The target was the surface-adhesin protein E-like domain-containing protein from bacteria.

Target sequence: MKKVLVSLILAFILNSGQQVFAVNWVHVGTSESGNVNYLDLDSVEHDGDYAYSWYKVIIKDPDNELKQNGADSIKAKLVFNCSNRTYKLIKSISYDSQGRVILEAEDTEGFESITPNTTPERIFNRICTNQENTS

Starting antibody Fv, numbered sequentially along each chain: VH: EVQLVESGGGLVQPKGSLKLSCAASGFTLFIFSMNWVRQAPGKGLEWVARIYYYFSDYVTYYADSVKDRFTISRDDSQSMLYLQMNNLKTEDTAMYYCVRNRFRYWGQGTSVTVSS VL: DIQMTQSPASLSASVGETVTITCRASGNINNKLAWFQQKQGKSPQLLVYNANNLADGVPSRFSGSGSGTQYSLKINSLQPEDFGSYYCQHSDVSSVTFGGGTKLEIK

Backbone model:
Amino acid sequence: MKKVLVSLILAFILNSGQQVFAVNWVHVGTSESGNVNYLDLDSVEHDGDYAYSWYKVIIKDPDNELKQNGADSIKAKLVFNCSNRTYKLIKSISYDSQGRVILEAEDTEGFESITPNTTPERIFNRICTNQENTS
Amino acid sequence: EVQLVESGGGLVQPKGSLKLSCAASGFTLFIFSMNWVRQAPGKGLEWVARIYYYFSDYVTYYADSVKDRFTISRDDSQSMLYLQMNNLKTEDTAMYYCVRNRFRYWGQGTSVTVSS
Amino acid sequence: DIQMTQSPASLSASVGETVTITCRASGNINNKLAWFQQKQGKSPQLLVYNANNLADGVPSRFSGSGSGTQYSLKINSLQPEDFGSYYCQHSDVSSVTFGGGTKLEIK
């Protein structure tokens, strides 16, 4: 009886491979302050000239005001206009170390130009052009 | 409705200090870069300082005329922007505006007079 | 550091006229240029952003143009409410520069 139960538990552990499908965050930059930026490649959606994606920031800088107010991470949704090289932050949500929401905001301002050699440009090149391994 | 309301201006002597406040409402300050812009009486607009939101980082920038004397700061939980002004000079006399990124939304200004 | 040279410094015109205000940058600013209107005793108001995009609620008689180092604001068929001061602005991540301004007065 007990040995059969152990065999069933081992079979359940071996079937945990489904956990591998849960996350596809790709590193896209680290700020001068050490904060780490990831892109969710599985979140990328296209609608005509527009491309949407989620990104995540891990806040490492202890002097960061959001960190001092209890935030450990941010998730944010971007939209890019691939035809004219502009982008907009749609929504941003800050989280504490336990994954609880601290602040959230929606940007109601218009699109802004993408500055060369920045994280927005790296994301733009990955999701708006047929360069790299994301096509 | 987005609103920005400055306060804390007044009359101050040279070498004095003053702290300006800007109360933001109608939006969550957290993701928005913010600026201070000033206008001396009868003069043009002069940018003073920016606290720039860049992917969770807040980076501060200053005009050369105020660098090392002024400090921009924010409190996102209270929806406040601040300008600490130290070692004030007569040329700092101006109306001071709180301005959201992209410069679409401006406060009404708070007046600072630096005079003996 | 980008310097913004705005001209003319003052301009007199009549209602119904068309006027043009120019702004020259000391280097290429890649259309990162805005125009503002300020009426006496009021806060500035955004007219144009990214060189040629009209801000919401701004009348279509206003238009921005230019590229590189040379930019213009055009006001067709001036109305009484258009008199006041106008400023161009370059904004980058690390700095913001306003032109010296143009005072537009009734002739």

All structures and binding effects described here were predicted by computation, and none was measured.

The first variant, heavy R100Y/R102L, replaced two arginines in CDR-H3. Both had formed salt bridges with target E109, and heavy R102 had also paired with target E112 and hydrogen-bonded to the backbone of G110. Introducing these mutations greatly decreased predicted affinity, so the starting design remained the reference. The variant could not be placed reliably on the target. Removing positive charge opposite an acidic loop was a plausible cause, although the two mutations could not be judged separately.

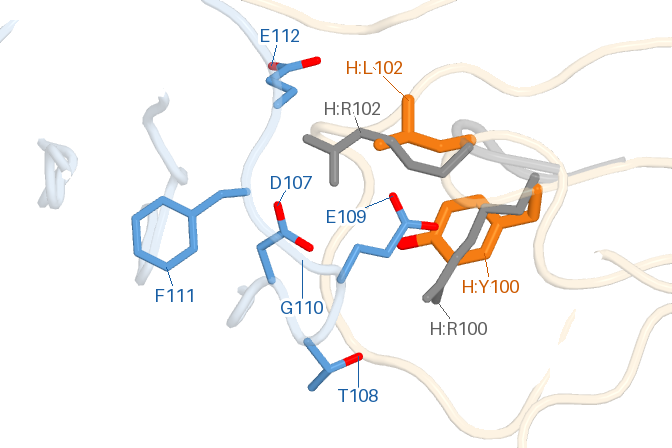
Heavy R100Y/R102L is overlaid on the reference pose near target E109, G110 and E112, with old side chains in gray, new ones in orange and target residues in blue. Throughout, dashed lines are the polar contacts of just the one model drawn; some don't hold up in repeat predictions, and the text doesn't count them.

Heavy S56G/Y58D altered CDR-H2. The serine had hydrogen-bonded to target N35, touched V57 and bonded through its backbone to N64, while the tyrosine had rested against target E65 and L66. According to the model, the pair likely diminished binding severely. No dependable pose emerged. An aspartate near target E65 may have been repelled, and glycine may have loosened the loop.

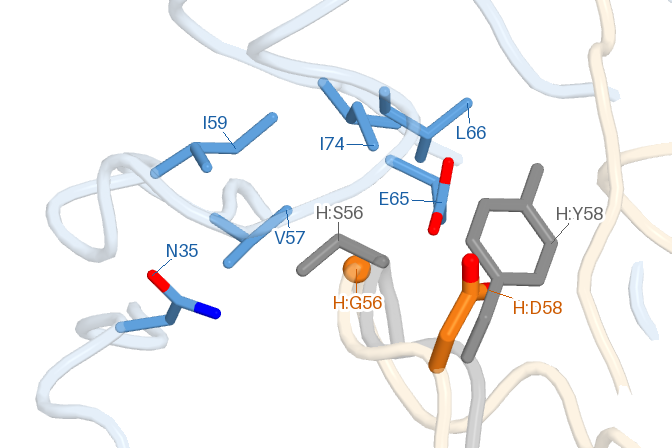
Heavy S56G/Y58D is shown with target N35, V57, E65 and L66.

Heavy Y54F removed the hydroxyl from a CDR-H2 tyrosine that had hydrogen-bonded to the backbone of target T119 and lain against P120. For predicted binding, the mutation was about neutral, and it was not kept. The phenylalanine still met target P120 and also touched T118. In this pose the hydrogen bond appeared dispensable as long as the ring remained.

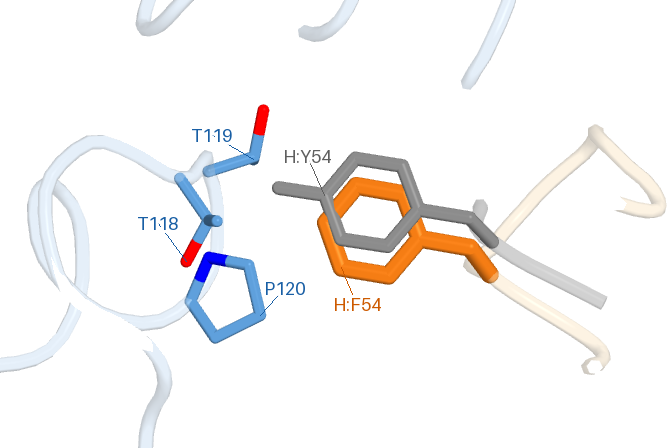
Heavy Y54F is shown beside target T118, T119 and P120.

Heavy Y53G removed the neighboring side chain, which had only grazed target L66, I74, L89 and S92. The substitution reduced predicted affinity. Glycine made no lasting contact, and the binder shifted: heavy S33 gained a hydrogen bond to target E112, but heavy F30 left target S92 and S94, and heavy Y54 lost its bond to target T119. A ring at heavy position 53 may therefore have helped position its neighbors despite touching little itself.

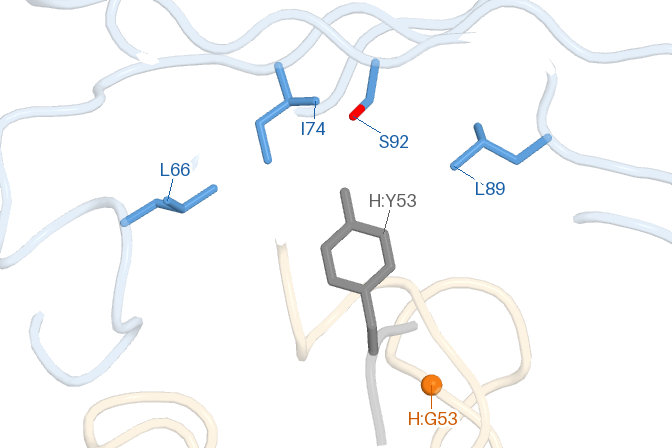
Heavy Y53G is shown with target L66, I74, L89 and S92.

Heavy F30L/D57N changed two loops. In CDR-H1, the phenylalanine had covered target L66, S92, S94 and the strand from L103 to A105. In CDR-H2, the aspartate had hydrogen-bonded to target S31, S33 and N35. Together the mutations seemed to diminish modelled affinity sharply. With no trustworthy pose, the cause stayed uncertain. Leucine may have been too small for the broad patch, or the neutral amide a poorer partner for the polar cluster.

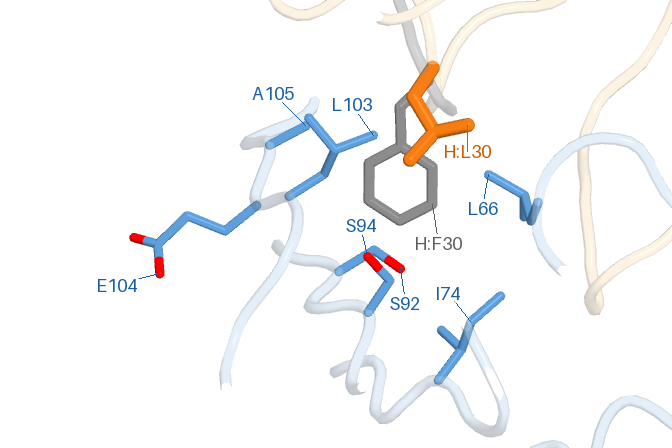
Heavy F30L is overlaid on the reference pose among target L66, S92, S94, L103 and A105.

Heavy D57P changed only the aspartate that had bonded to target S31, S33 and N35. For this variant, binding was predicted to deteriorate greatly, and the model settled on no clear complex. Proline offers no side-chain hydrogen bonds and restricts the backbone, so either lost polar contacts or a distorted CDR-H2 could have been responsible.

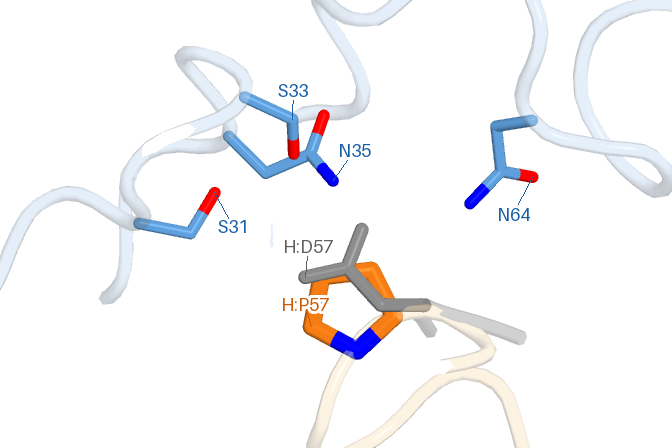
Heavy D57P is shown with target S31, S33, N35 and N64.

Heavy Y58E/R100F replaced the tyrosine lying against target E65 and L66 and an arginine paired with target E109. Introducing both lowered computed affinity by a wide margin. The new contacts could not be established. Each mutation made the binder more negative opposite a target glutamate, which suggested an electrostatic penalty, though neither was tested alone.

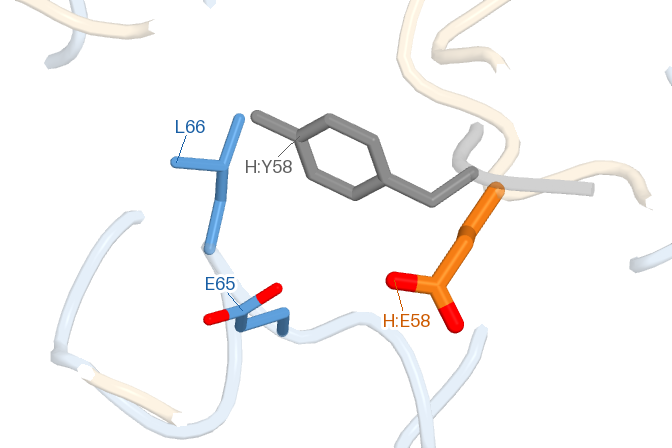
Heavy Y58E is shown next to target E65 and L66.

Heavy F30N/R102N put asparagine in place of the ring that spanned target L66 and L103 and of the arginine that bridged target E109 and E112. By the model's account, this likely weakened binding a great deal. The binder's position was left unresolved. A short, neutral amide could probably supply neither the nonpolar surface of phenylalanine nor the reach and charge of arginine.

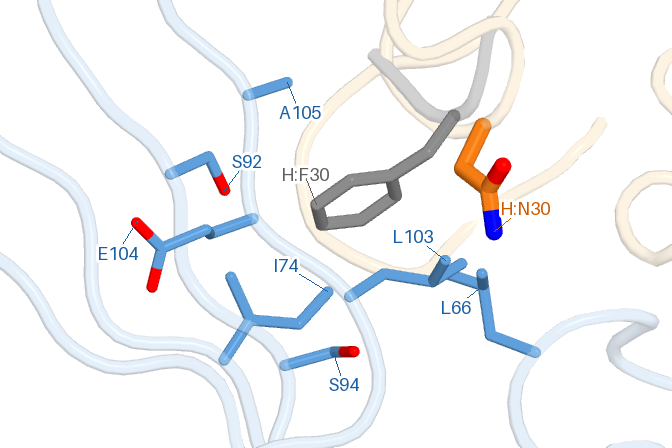
Heavy F30N is overlaid on the reference pose near target L66, I74, S92, L103 and A105.

Heavy F55R/S56V changed adjacent CDR-H2 residues. The phenylalanine had nestled against target N37, Y55, T119 and P120, and the serine had contacted target N35, V57 and N64. For predicted binding, the combination was strongly detrimental, and it yielded no credible pose. Arginine may have brought charge into a site better suited to an aromatic ring, while valine lacked the serine's hydrogen-bonding hydroxyl.

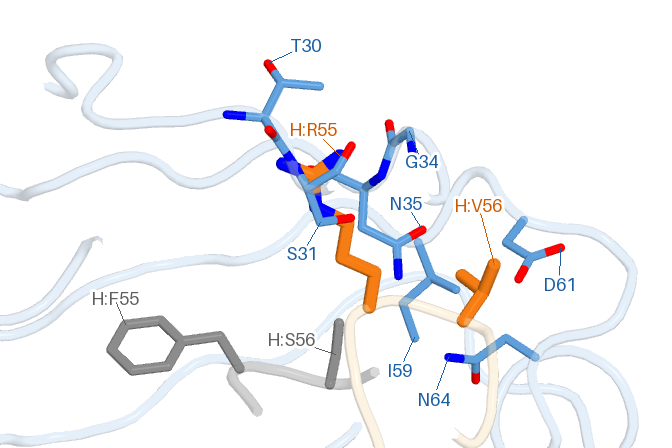
Heavy F55R/S56V is overlaid on the reference pose with target S31, N35, I59, D61 and N64.

Heavy R102G removed just the arginine that had formed salt bridges with target E109 and E112 and bonded to the G110 backbone. The substitution reduced expected affinity, and the starting design was still the reference. Glycine held no stable contact, and light K32 lost its hydrogen bond to target T115. This single mutation supported a role for the arginine at the acidic loop, although extra flexibility in CDR-H3 could also have contributed.

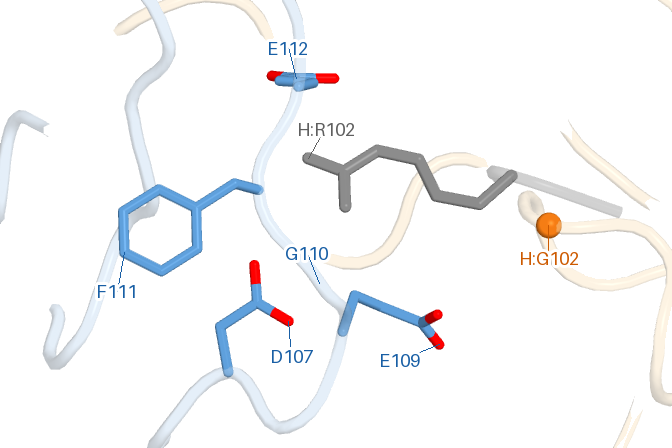
Heavy R102G is shown with target D107, E109, G110, F111 and E112.

The next variant was heavy Y53H/light V93D. The tyrosine had brushed target L66, I74, L89 and S92, and the CDR-L3 valine had made no consistent contact. The pair seemed to enhance predicted affinity greatly, and this variant became the reference. Heavy H53 hydrogen-bonded to target Y87 and E112 and sat against Y87 and L89, while light D93 touched target P116. The pose also moved. Heavy Y54 gave up the backbone of target T119 to meet V57 and I74 and hydrogen-bond to S92, and heavy F30 lost target L66 and S94. A smaller ring able to donate and accept hydrogen bonds may have let CDR-H2 settle better against the target's strands, but the gain could be assigned only to the pair.

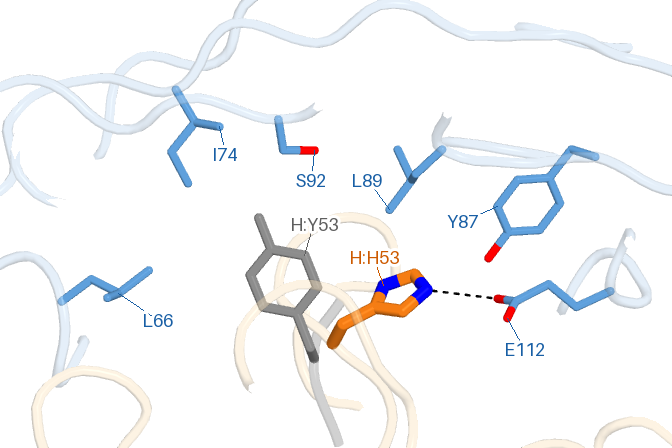
Heavy Y53H is shown among target L66, I74, Y87, L89, S92 and E112.

On this new reference, heavy F32W/R100L changed two residues that had both contacted target E109, the CDR-H1 phenylalanine by packing and the arginine also by a salt bridge. For this variant, modelled binding deteriorated severely, and it was discarded. Neither new side chain kept a steady hold on the target. The binder shifted, and heavy F30 came away from target S92, E104 and A105. The lost charge pair, the added bulk of tryptophan, or both may have unseated CDR-H1.

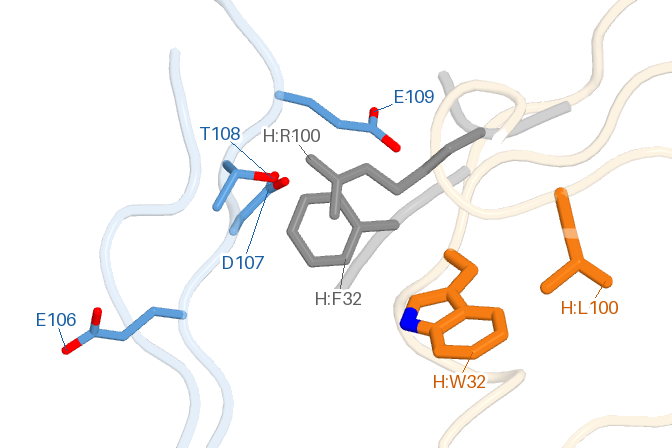
Heavy F32W/R100L is shown beside target E106, D107, T108 and E109.

Heavy N101R changed the residue between the CDR-H3 arginines, an asparagine that had scarcely reached target E109 and E112. Introducing it increased predicted affinity, and it joined heavy Y53H/light V93D in the reference. The new arginine formed salt bridges with target D107, E109 and E112 and lay against E112. Elsewhere, heavy F30 gained contact with target L66 and I74. A longer, positively charged side chain apparently engaged carboxylates that asparagine had left largely unused.

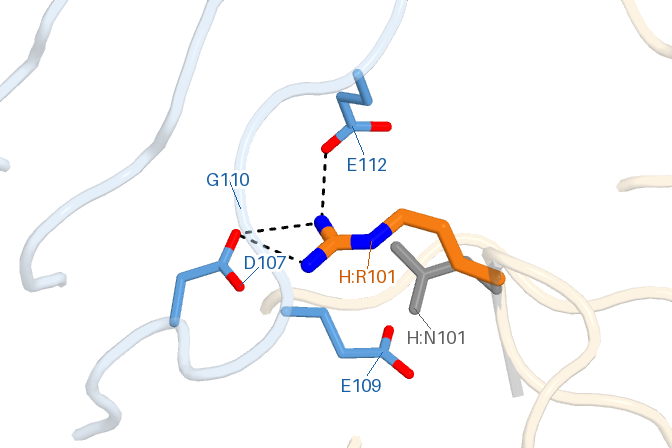
Heavy N101R is shown with target D107, E109, G110 and E112.

Heavy S56N/light D93V replaced a serine that by then hydrogen-bonded to target Y87, and restored the original valine where aspartate had touched target T115. The model indicated that this likely had little effect on binding, and the reference stood. Heavy N56 bonded to target Y87 and T115 and met P120, while light V93 touched target S113 and T115. Heavy D57, however, traded its bonds to target T119 and its salt bridge with R122 for contact with S31, so gains and losses may have cancelled. The result hinted that light D93 mattered less than heavy H53, though the accompanying mutation prevented a clean test.

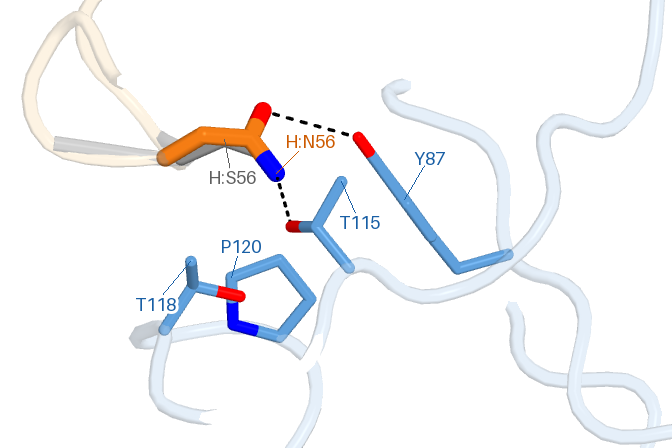
Heavy S56N is shown with target Y87, T115, T118 and P120.

Heavy Y58S shortened a tyrosine that, in the current pose, had only skimmed target N64 and L66. For computed binding, it was roughly neutral and was not carried forward. Serine made no persistent contact. Heavy D75 gained a hydrogen bond to target N69 and heavy R102 a salt bridge with target E109, while heavy F30 exchanged target A105 for S94. The ring seemed dispensable in this arrangement. The earlier acidic replacements were not directly comparable, having been made in the starting design alongside other mutations.

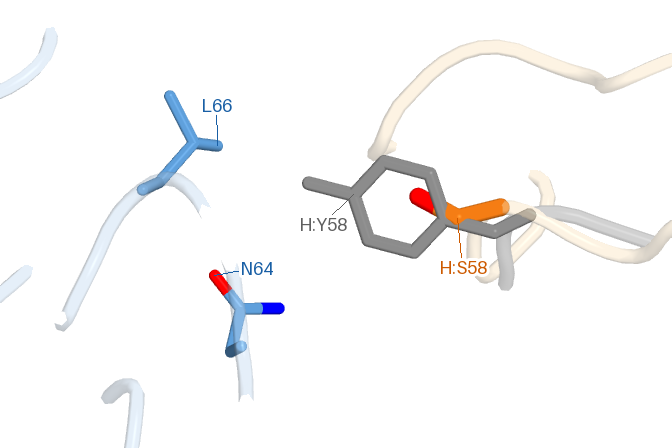
Heavy Y58S is shown near target N64 and L66.

Heavy Y54A cut back the tyrosine that had lain across target V57, I74, L89 and S92 and hydrogen-bonded to S92. The substitution greatly reduced predicted affinity. Alanine made only glancing contact with target L66 and I74. Heavy F55 picked up target I74, A76 and S92, but heavy F30, I31 and H53 lost packing against target I74, L89 and Y87, respectively. Given that phenylalanine had been tolerated in the earlier pose, the ring probably mattered here, both covering nonpolar surface and supporting its neighbors.

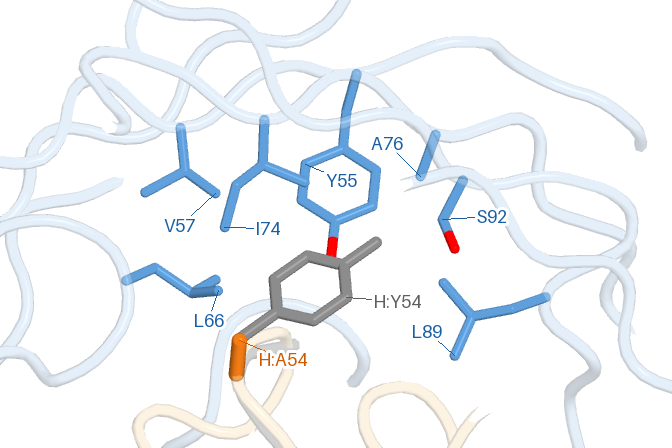
Heavy Y54A is shown among target V57, L66, I74, A76, L89 and S92.

The best design overall carried heavy Y53H/N101R and light V93D. Its interface was modelled with confidence, and it was predicted to bind far better than the starting design.

Final sequence: VH: EVQLVESGGGLVQPKGSLKLSCAASGFTLFIFSMNWVRQAPGKGLEWVARIYHYFSDYVTYYADSVKDRFTISRDDSQSMLYLQMNNLKTEDTAMYYCVRRRFRYWGQGTSVTVSS VL: DIQMTQSPASLSASVGETVTITCRASGNINNKLAWFQQKQGKSPQLLVYNANNLADGVPSRFSGSGSGTQYSLKINSLQPEDFGSYYCQHSDDSSVTFGGGTKLEIK

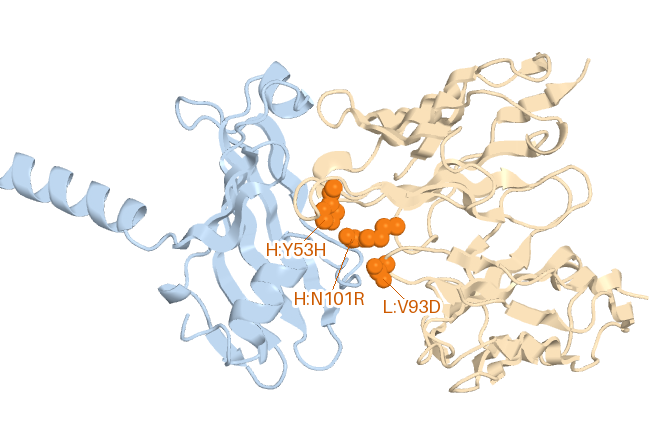
The whole final complex is shown with the target in pale blue, the binder in pale orange and the side chains that differ from the start as orange spheres.

Taken together, the predictions favored a binder that used its heavy chain to cover the target's largely nonpolar strand surface with rings and to meet its acidic loop with positive charge. Heavy F30, Y54 and F55, helped by I31, covered the surface that included target V57, I74, L78, L89 and L103. Among these, the evidence for an aromatic side chain was most direct at heavy 54, since heavy 30 and 55 were changed only in pairs. Histidine at heavy 53 supplied hydrogen bonds to target Y87 and E112, a small polar residue suited heavy 56, and aspartate at heavy 57 engaged target T119 and R122. Arginines at heavy 100, 101 and 102 suited the loop bearing target D107, E109 and E112. Heavy 58 and light 93 looked more tolerant in the final pose. The predictions argued against glycine at heavy 53 or 102, alanine at heavy 54 and proline at heavy 57. On the less certain evidence of paired mutations, they also disfavored shrinking heavy F30, placing a charge at heavy 55 or an acid at heavy 58, and exchanging the CDR-H3 arginines for uncharged residues.